# Tuning a nanobody against an LmbE family protein

The surface this nanobody covers on its target, an LmbE family protein, is made of several helices, the loops near them and a little strand. It mixes hydrophobic, polar and charged side chains. Every structure and every effect on binding described here is computed, and none has been measured.

Target sequence: MSEEHVVVIFPHPDDESFGASGTIAKYREKGVPVTYLCGTLGEMGRNMGNPVFANRETLSSYRKKELEEAAKQLDINVEFLGYRDKTLEFEPIEKVASHLKEKIEDLNATLVITHYPGYAVHPDHDALGAAAVEAVKKIDSLKRPDVWMHAISNNHEAELGEPELIYDITPYWERKLAAIKAHLSQADGMMSLLNDQPEQLERLKTERFYRYSFT

Starting nanobody: EVQLVESGGGLVRAGGSLRLSCAASLRTYNFDTAMMGWFRQDPGKEREFVAAIGWKGGSTSYPDSVKGRFTISKDNARNAVYLQMNNLKPEDTAVYYCAVDVSIYPFRLYFAYWGQGTQVTVSS

The two are predicted to dock like this:
């Protein structure tokens, strides 16, 4: 049996922390290596910190450092794929899929976690998720990793049904919180709720995925 | 698909008031978990957060620059949100945009759909 390696593929610094960091922490507790393939530096984001500390010219540098700190909190490796924020939907899917396939194979991934195409709200999320699924489809069926897809849109359950994979990550909540807090430029909304309406954070204590079926 | 249509902009003297409206159609998205917001933008600057409201719970948030002067509200029967702007200042001059976050996350992260904007001009 091959050793496990989890590869997470999302386009922006912070996507891994909000959607999957409890699951990541669970695999890391078991000694399973985790690599985050981050599509962009999130340089077109609209959140600049609170109080504001970034601007359009500096945001990418802050978000890179923020992700590196989050990766330290989660004990994971990060690789930046070098795509530009807000442009992934315009990249030829075959080009992105070939790039991802090489990374997935080189890492000997046994699990890929990505966004659910069409149910991830942001065009970069949908595009990179679709490319990740295409990449795994190109891998020999005897060597394919499993693919888990994270849906973000608030209509996803009505259209897709209940997620097959629902994990209570309460045992890993403090590590998830530490990872989210490392994204200083992006965490204002969560920090506000933590202080004022902490009950609204209960959604973050489960992490939810659909399994891609290759047949 | 998703449509957001702003109205109510115009010219007003400093100290005056305006009420902006945004009619929303979310198609297949769930209103109950949506977050509606107002943003504004001066030419050549980044868009600035102005107000947000959770559709079901009605919780609101504002930056310090407008707190106490601006009020966001909603009308669930009309699928509409409003921005009441009082004690307007020349610095409030901008194009105002309605936006919606249709994600499962209540953190102001994923405002993916935007209206065309309505001009507000505050003369001194």
């Amino acid at each position: 049996m091959s050793e496990e390696h989890v590869v997470v593929i999302f386009p922006h610094p912070d996507d891994e922390s909000f959607g999957a960091s409890g699951t990541i922490a669970k695999y890391r507790e078991k000694g399973v290596p985790v690599t985050y393939l981050c599509g962009t530096l999130g340089e077109m984001g609209r959140n600049m910190g609170n109080p504001v500390f970034a601007n359009r010219e500096t945001l990418s540098s802050y978000r890179k450092k923020e992700l590196e700190e989050a990766a330290k909190q989660l004990d994971i490796n990060v690789e930046f794929l070098g795509y530009r924020d807000k442009t992934l939907e315009f990249e030829p899917i075959e080009k992105v899929a070939s790039h991802l396939k090489e990374k997935i194979e080189d890492l000997n991934a046994t699990l890929v976690i990505t966004h659910y195409p069409g149910y991830a709200v942001h065009p970069d999320h949908d595009a990179l998720g679709a490319a990740a699924v295409e990449a795994v489809k190109k891998i020999d069926s005897l060597k394919r990793p499993d693919v888990w897809m994270h849906a973000i849109s608030n209509n996803h359950e009505a259209e897709l049904g209940e997620p097959e994979l629902i994990y209570d990550i309460t045992p890993y909540w403090e590590r998830k919180l530490a990872a989210i807090k490392a994204h200083l430029s992006q965490a204002d909304g969560m920090m506000s709720l933590l202080n004022d309406q902490p009950e609204q954070l209960e959604r973050l204590k489960t992490e939810r995925f659909y399994r891609y079926s290759f047949t | 698909e998703v449509q957001l249509v702003e109205s109510g902009g115009g010219l007003v003297r400093a100290g005056g008031s305006l009420r902006l409206s945004c009619a929303a159609s979310l198609r297949t998205y769930n209103f109950d978990t949506a977050m509606m917001g107002w943003f504004r933008q001066d030419p050549g600057k980044e868009r600035e957060f102005v107000a947000a409201i959770g559709w079901k719970g009605g919780s609101t948030s504002y930056p310090d620059s407008v707190k106490g002067r601006f009020t966001i509200s909603k009308d669930n029967a009309r699928n509409a949100v409003y921005l009441q702007m009082n004690n307007l200042k020349p610095e409030d001059t901008a194009v105002y945009y309605c936006a919606v976050d249709v994600s499962i996350y209540p953190f102001r992260l994923y405002f993916a759909y935007w209206g065309q904007g309505t001009q507000v001009t505050v003369s001194s």

Residues are numbered sequentially along each chain, without an antibody numbering scheme. All changes are in the binder, and target residues are marked as such. Each step is made on the baseline, the best design so far, and compared with it.

## Along target residues 150–155

Step 1. With I104T and Y105F in CDR3, the binder may well bind the target just as before, the prediction suggests. T104 keeps the backbone hydrogen bond to target I152 and adds one from its hydroxyl, but packs less widely than isoleucine. F105 gives up hydrogen bonds to target H150 and the F18 backbone, yet still packs against target L204. The tyrosine hydroxyl thus looks dispensable. The starting design remains the baseline.

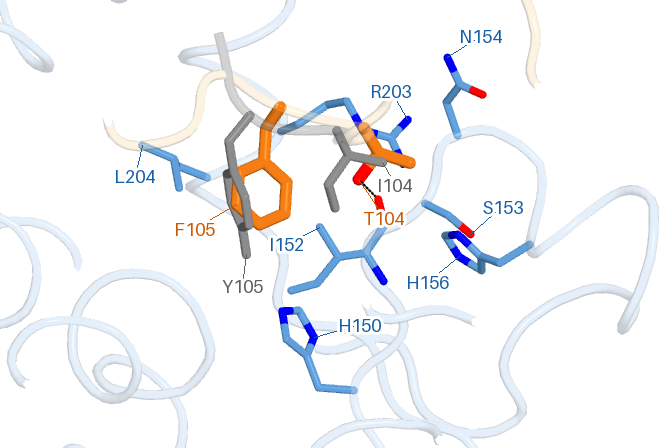
I104T and Y105F near target H150, I152 and L204, with old side chains in gray, new ones in orange and target residues in blue. Here and below, any dashes link polar atoms that lie close in one sampled model; the text goes by what most predictions agree on, which may be fewer bonds.

Step 2. Seemingly, the variant with N30T in CDR1 and G54F in CDR2 has a higher predicted affinity than the baseline. T30 touches target N154 much as asparagine did. G54 had no steady contact, whereas F54 packs against target L193 and Q197. Covering a leucine with an aromatic ring is a plausible source of the gain, though the pair is not separated. Both changes are carried forward.

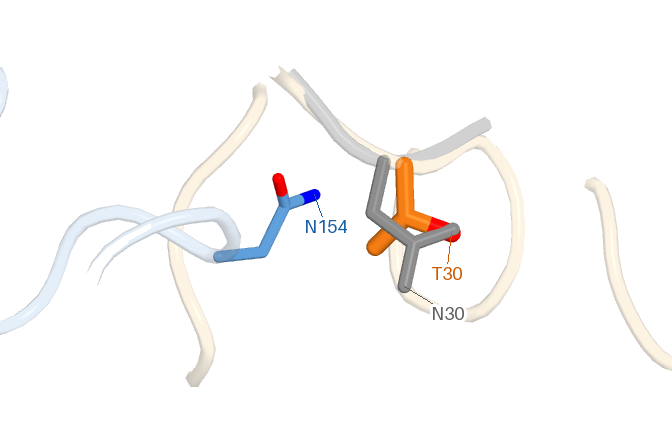
N30T beside target N154.

Step 3. Once S103K and Y110H are made in CDR3, the predicted interaction is severely undermined. In the baseline, S103 only grazes the target, while Y110 hydrogen bonds to target D15 and packs against H125 and I152. The variant cannot be placed reliably, so there are no new contacts to explain the loss. Neither change is kept.

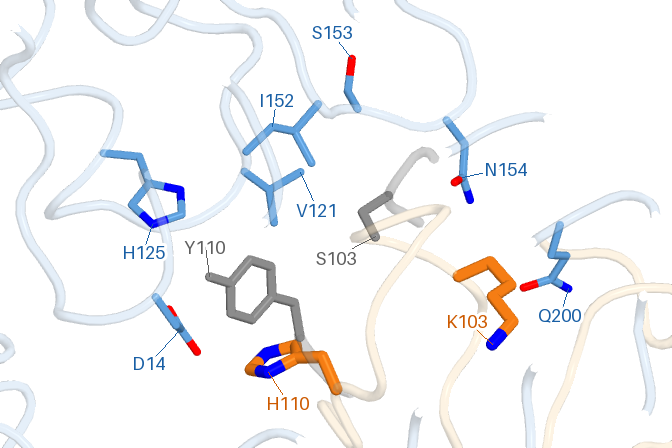
S103K and Y110H with target D14, V121, H125 and I152.

## The helical face and its borders

Step 4. With A34L in CDR1 and F107L in CDR3, the binder is expected to bind less avidly. Position 34 hardly reaches the target in either form. F107 lies in a largely hydrophobic patch of target F18, L193, L194, Q200 and L204. Leucine stays there and picks up target M190, but loses F18 and L204, so it may be too small to span the patch. The baseline stands.

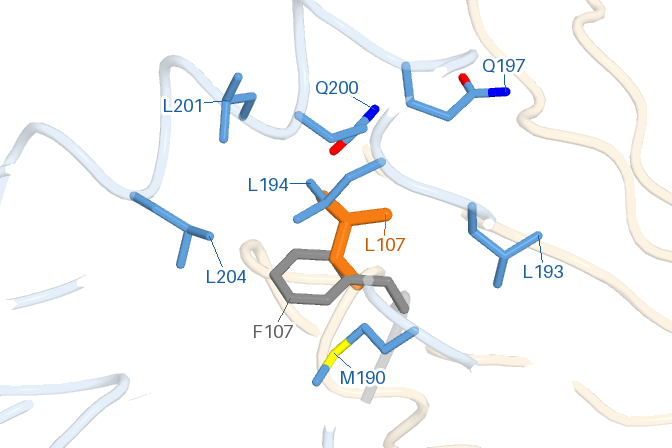
F107L among target M190, L193, L194 and L204.

Step 5. The variant with F54L and Y105R appears to have a far lower predicted affinity. L54 keeps the same partners as phenylalanine. R105 forms a salt bridge with target D15, but abandons the tyrosine's packing on target H150, R203 and L204. Since phenylalanine was tolerated here, the ring probably offers something that a new charge pair cannot replace. Both changes are dropped.

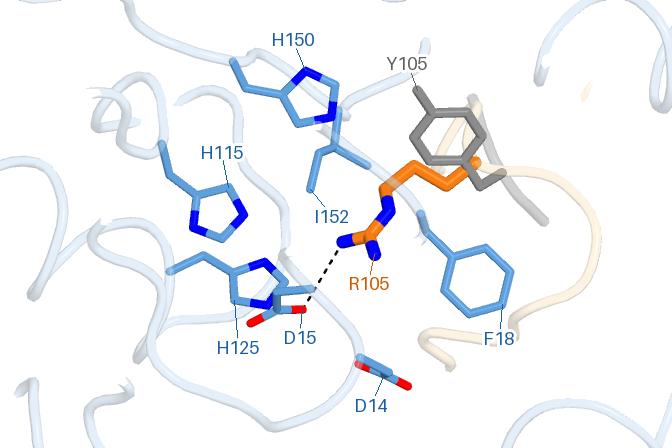
Y105R near target D15, H150 and I152.

Step 6. Once Y29N in CDR1 and I104Y are made, the modelled interaction is greatly weakened. Y29 lay along target S153, N154 and N155, while asparagine finds no lasting contact. Y104 keeps its backbone hydrogen bonds but trades packing on target I152 and N154 for R203 and R208. Both positions lose their packing on the same target loop, and either could be responsible. The baseline is unchanged.

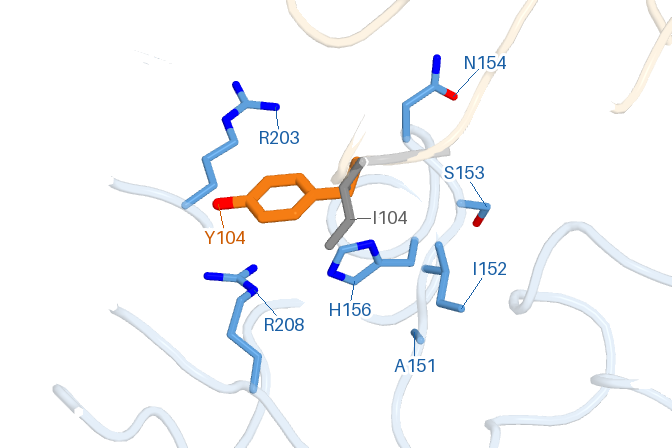
I104Y near target I152, H156, R203 and R208.

Step 7. With G57S in CDR2 and L109G in CDR3, the binder may well bind more avidly, by the prediction. Serine gives position 57, previously without a steady partner, a hydrogen bond to the amide-bearing target Q197. Glycine at 109 gives up the leucine's packing on target L193. The new bond may outweigh that loss, or glycine may let CDR3 settle more comfortably. The pair joins the baseline.

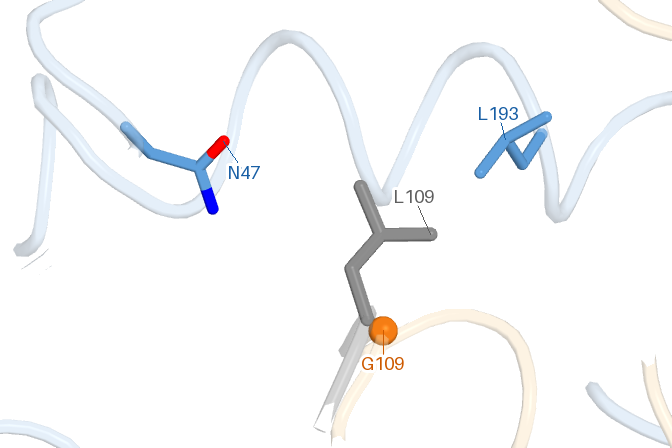
L109G near target N47 and L193.

## CDR3 at target D14 and D15

Step 8. Seemingly, T33Y in CDR1 together with R108I lowers the predicted affinity sharply. R108 forms salt bridges with target D14 and D15 while packing on F18 and M190. Isoleucine packs on target G189, M190 and L193, but offers the aspartates no charge. Y33 also swaps threonine's hydrogen bond to target N154 for packing alone, and binder E46 loses its salt bridge to target R56. The variant is set aside.

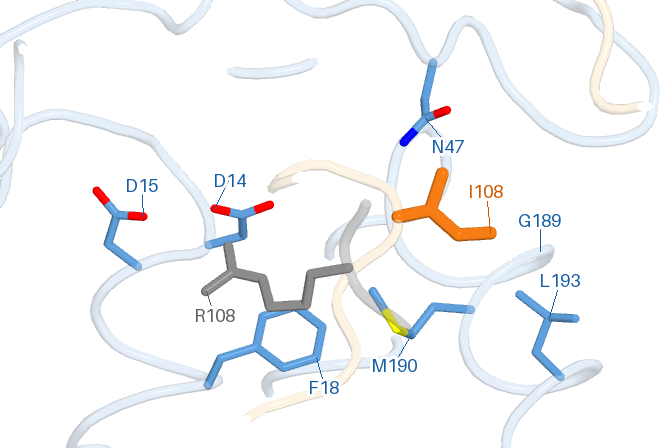
R108I near target D14, D15, M190 and L193.

Step 9. Once F54L and R108M are made, the interaction is predicted to weaken. Methionine is long and flexible like arginine and still touches target F18, but the salt bridges are gone. L54 this time loses target L193. Both neutral replacements at 108 accompany a loss, which suggests that the positive charge matters, although neither is tried alone. The baseline stays.

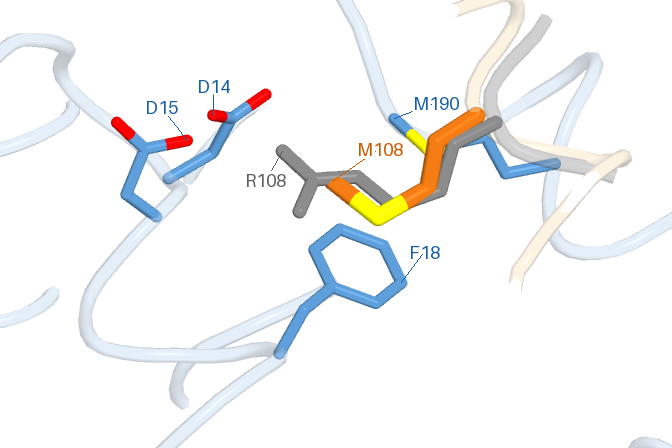
R108M near target D14, D15 and F18.

## CDR1 and the middle of CDR3

Step 10. With V102P and I104V, the binder is expected to bind about as well as before. Position 102 hydrogen bonds to target N154 through its backbone, and proline preserves this while adding packing on target V121. V104 retains all of isoleucine's packing partners. Together with step 1, this suggests that compact, β-branched side chains suit position 104. With no clear gain, the pair is not adopted.

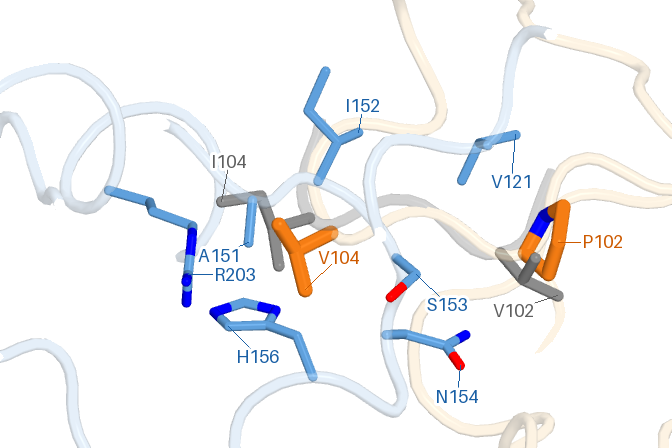
V102P and I104V near target V121, I152 and N154.

Step 11. The variant with T28Q and Y29E in CDR1 seems to have a much lower computed affinity. T28 hydrogen bonded to target N155 and E159, and Y29 packed on the adjoining loop. Neither replacement holds a steady contact. Glutamate lacks the ring's broad face and might also be repelled by target E159. The baseline is retained.

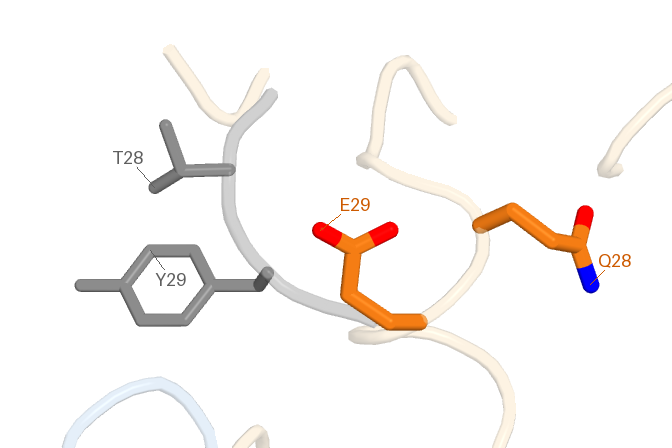
T28Q and Y29E, with the old binder laid onto the new pose and no target residue near enough to draw.

Step 12. Once P106F and F107A are made in CDR3, the predicted interaction is undermined. F106 packs only on target Q200, as proline did. A107 keeps target L194 but loses F18, M190, Q200 and L204, and binder K56 loses its salt bridge to target E199. Moving the ring one position earlier apparently leaves the hydrophobic patch underfilled, in line with step 4. Neither change is carried forward.

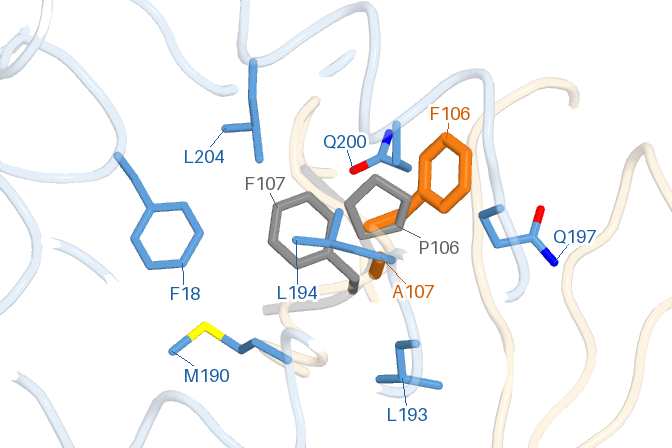
P106F and F107A among target F18, M190, L194, Q200 and L204.

Step 13. With Y29T and K56H, in CDR1 and CDR2, the binder is predicted to bind far less avidly. The changes remove the ring that lies on target S153–N155 and the lysine that pairs with target E199. Histidine, mostly neutral, would be a poor substitute in a salt bridge. No dependable pose emerges, however, so the cause is uncertain. The baseline holds.

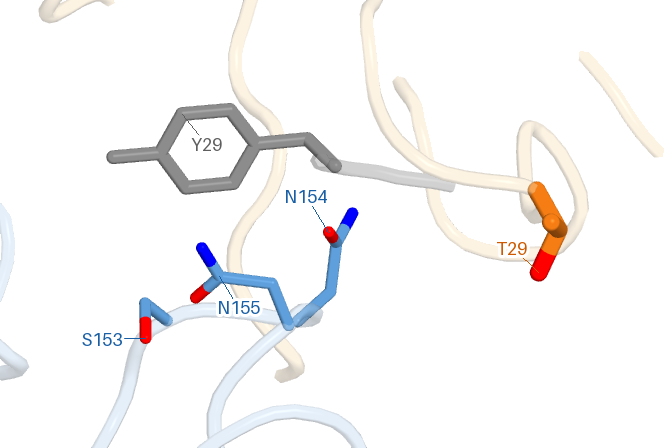
Y29T beside target S153, N154 and N155, with the variant laid onto the earlier design's pose.

## The flanks of CDR3

Step 14. Seemingly, the variant with S61G in CDR2 and Y110K has about the same predicted affinity as the baseline. Position 61 only brushes target L193 either way. Y110 hydrogen bonds to target D15 and packs on V121 and H125. Lysine instead forms salt bridges with target D14 and D15 and packs on H122 and H125, though it comes near the like charge of target R63. It appears to be a fair exchange, and the baseline is not replaced.

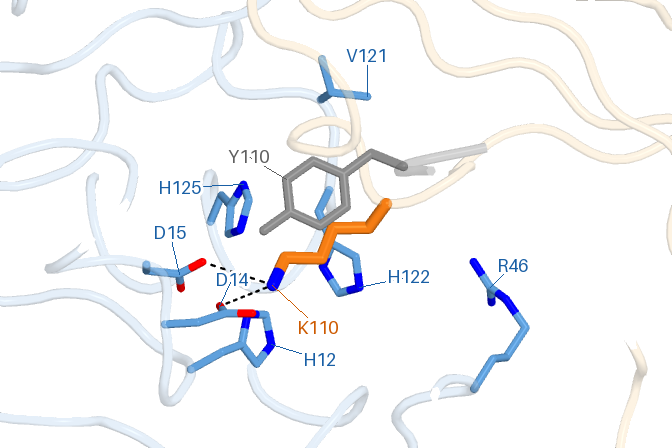
Y110K near target D14, D15, H122 and H125.

Step 15. Once S103A and Y110N are made, the modelled interaction is much weaker. A103 loses serine's packing on target V121. N110 makes a backbone-mediated hydrogen bond with target R46, but reaches neither D15 nor H125. Tyrosine and lysine reach both, so side-chain length may be what counts. Both changes are discarded.

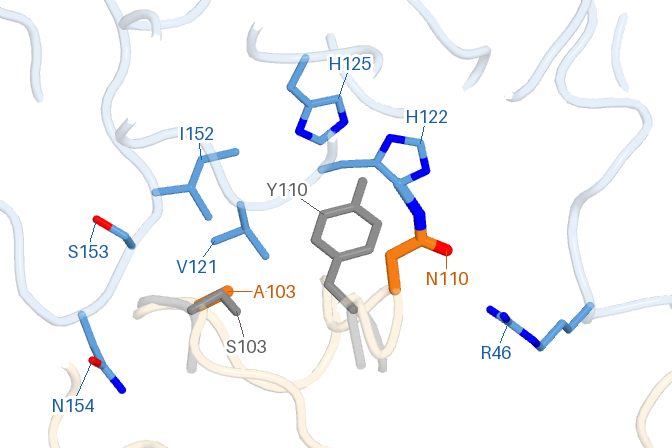
S103A and Y110N near target R46, V121 and H125.

Step 16. With Y29E and Y110N, the binder is expected to bind much less avidly. E29 scarcely meets target N154 and N155, and N110 only skims target R46. Binder Y105 regains hydrogen bonds to target H150 and the F18 backbone, which apparently cannot make up for two lost tyrosines. The baseline remains.

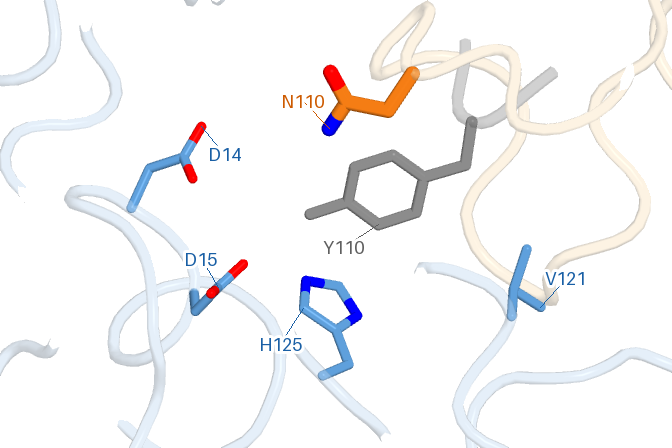
Y110N near target D14, D15, V121 and H125.

Step 17. The variant with V102F and I104R appears to have a far lower predicted affinity. F102 keeps the backbone bonding to target N154 and gains nothing. R104 loses isoleucine's packing on target I152, N154 and H156, and sits against target R203 and R208. Bulk and charge repulsion there are the likelier causes. The pair is not kept.

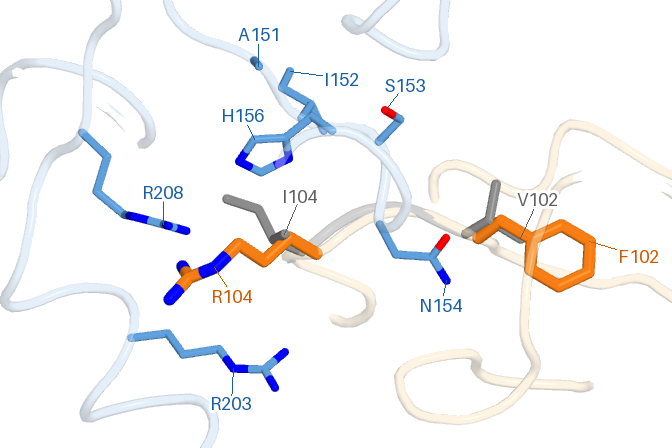
V102F and I104R near target I152, N154, R203 and R208.

## The whole interface

The best design is the one from step 7, carrying N30T, G54F, G57S and L109G. It is predicted to bind far better than the starting nanobody, and its interface is modelled with confidence.

Final nanobody: EVQLVESGGGLVRAGGSLRLSCAASLRTYTFDTAMMGWFRQDPGKEREFVAAIFWKSGSTSYPDSVKGRFTISKDNARNAVYLQMNNLKPEDTAVYYCAVDVSIYPFRGYFAYWGQGTQVTVSS

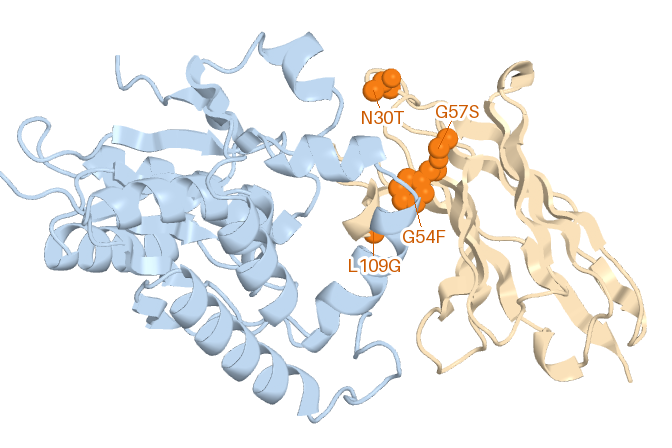
The final complex, with the target in pale blue, the binder in pale orange and the side chains that differ from the start as orange spheres.

Because changes come in pairs, the preference at any one position is an inference. On the target's I152–N155 loop, the predictions favor backbone hydrogen bonds from binder positions 102 and 104, a compact β-branched residue at 104, and tyrosine at 29 flanked by hydrogen bonding from T28 and T33. Every variant lacking Y29 fares much worse.

On the helical face, they favor aromatic rings at binder 105 and 107, and a CDR2 with F54 on target L193, S57 bonded to target Q197 and K56 paired with target E199. At target D14 and D15, they favor arginine at binder 108 and a long polar side chain, tyrosine or lysine, at 110.

By the same predictions, the things to avoid are a bulky or positive residue at 104, arginine at 105, a smaller side chain at 107, a neutral one at 108, a short one at 110, and loss of the ring at 29.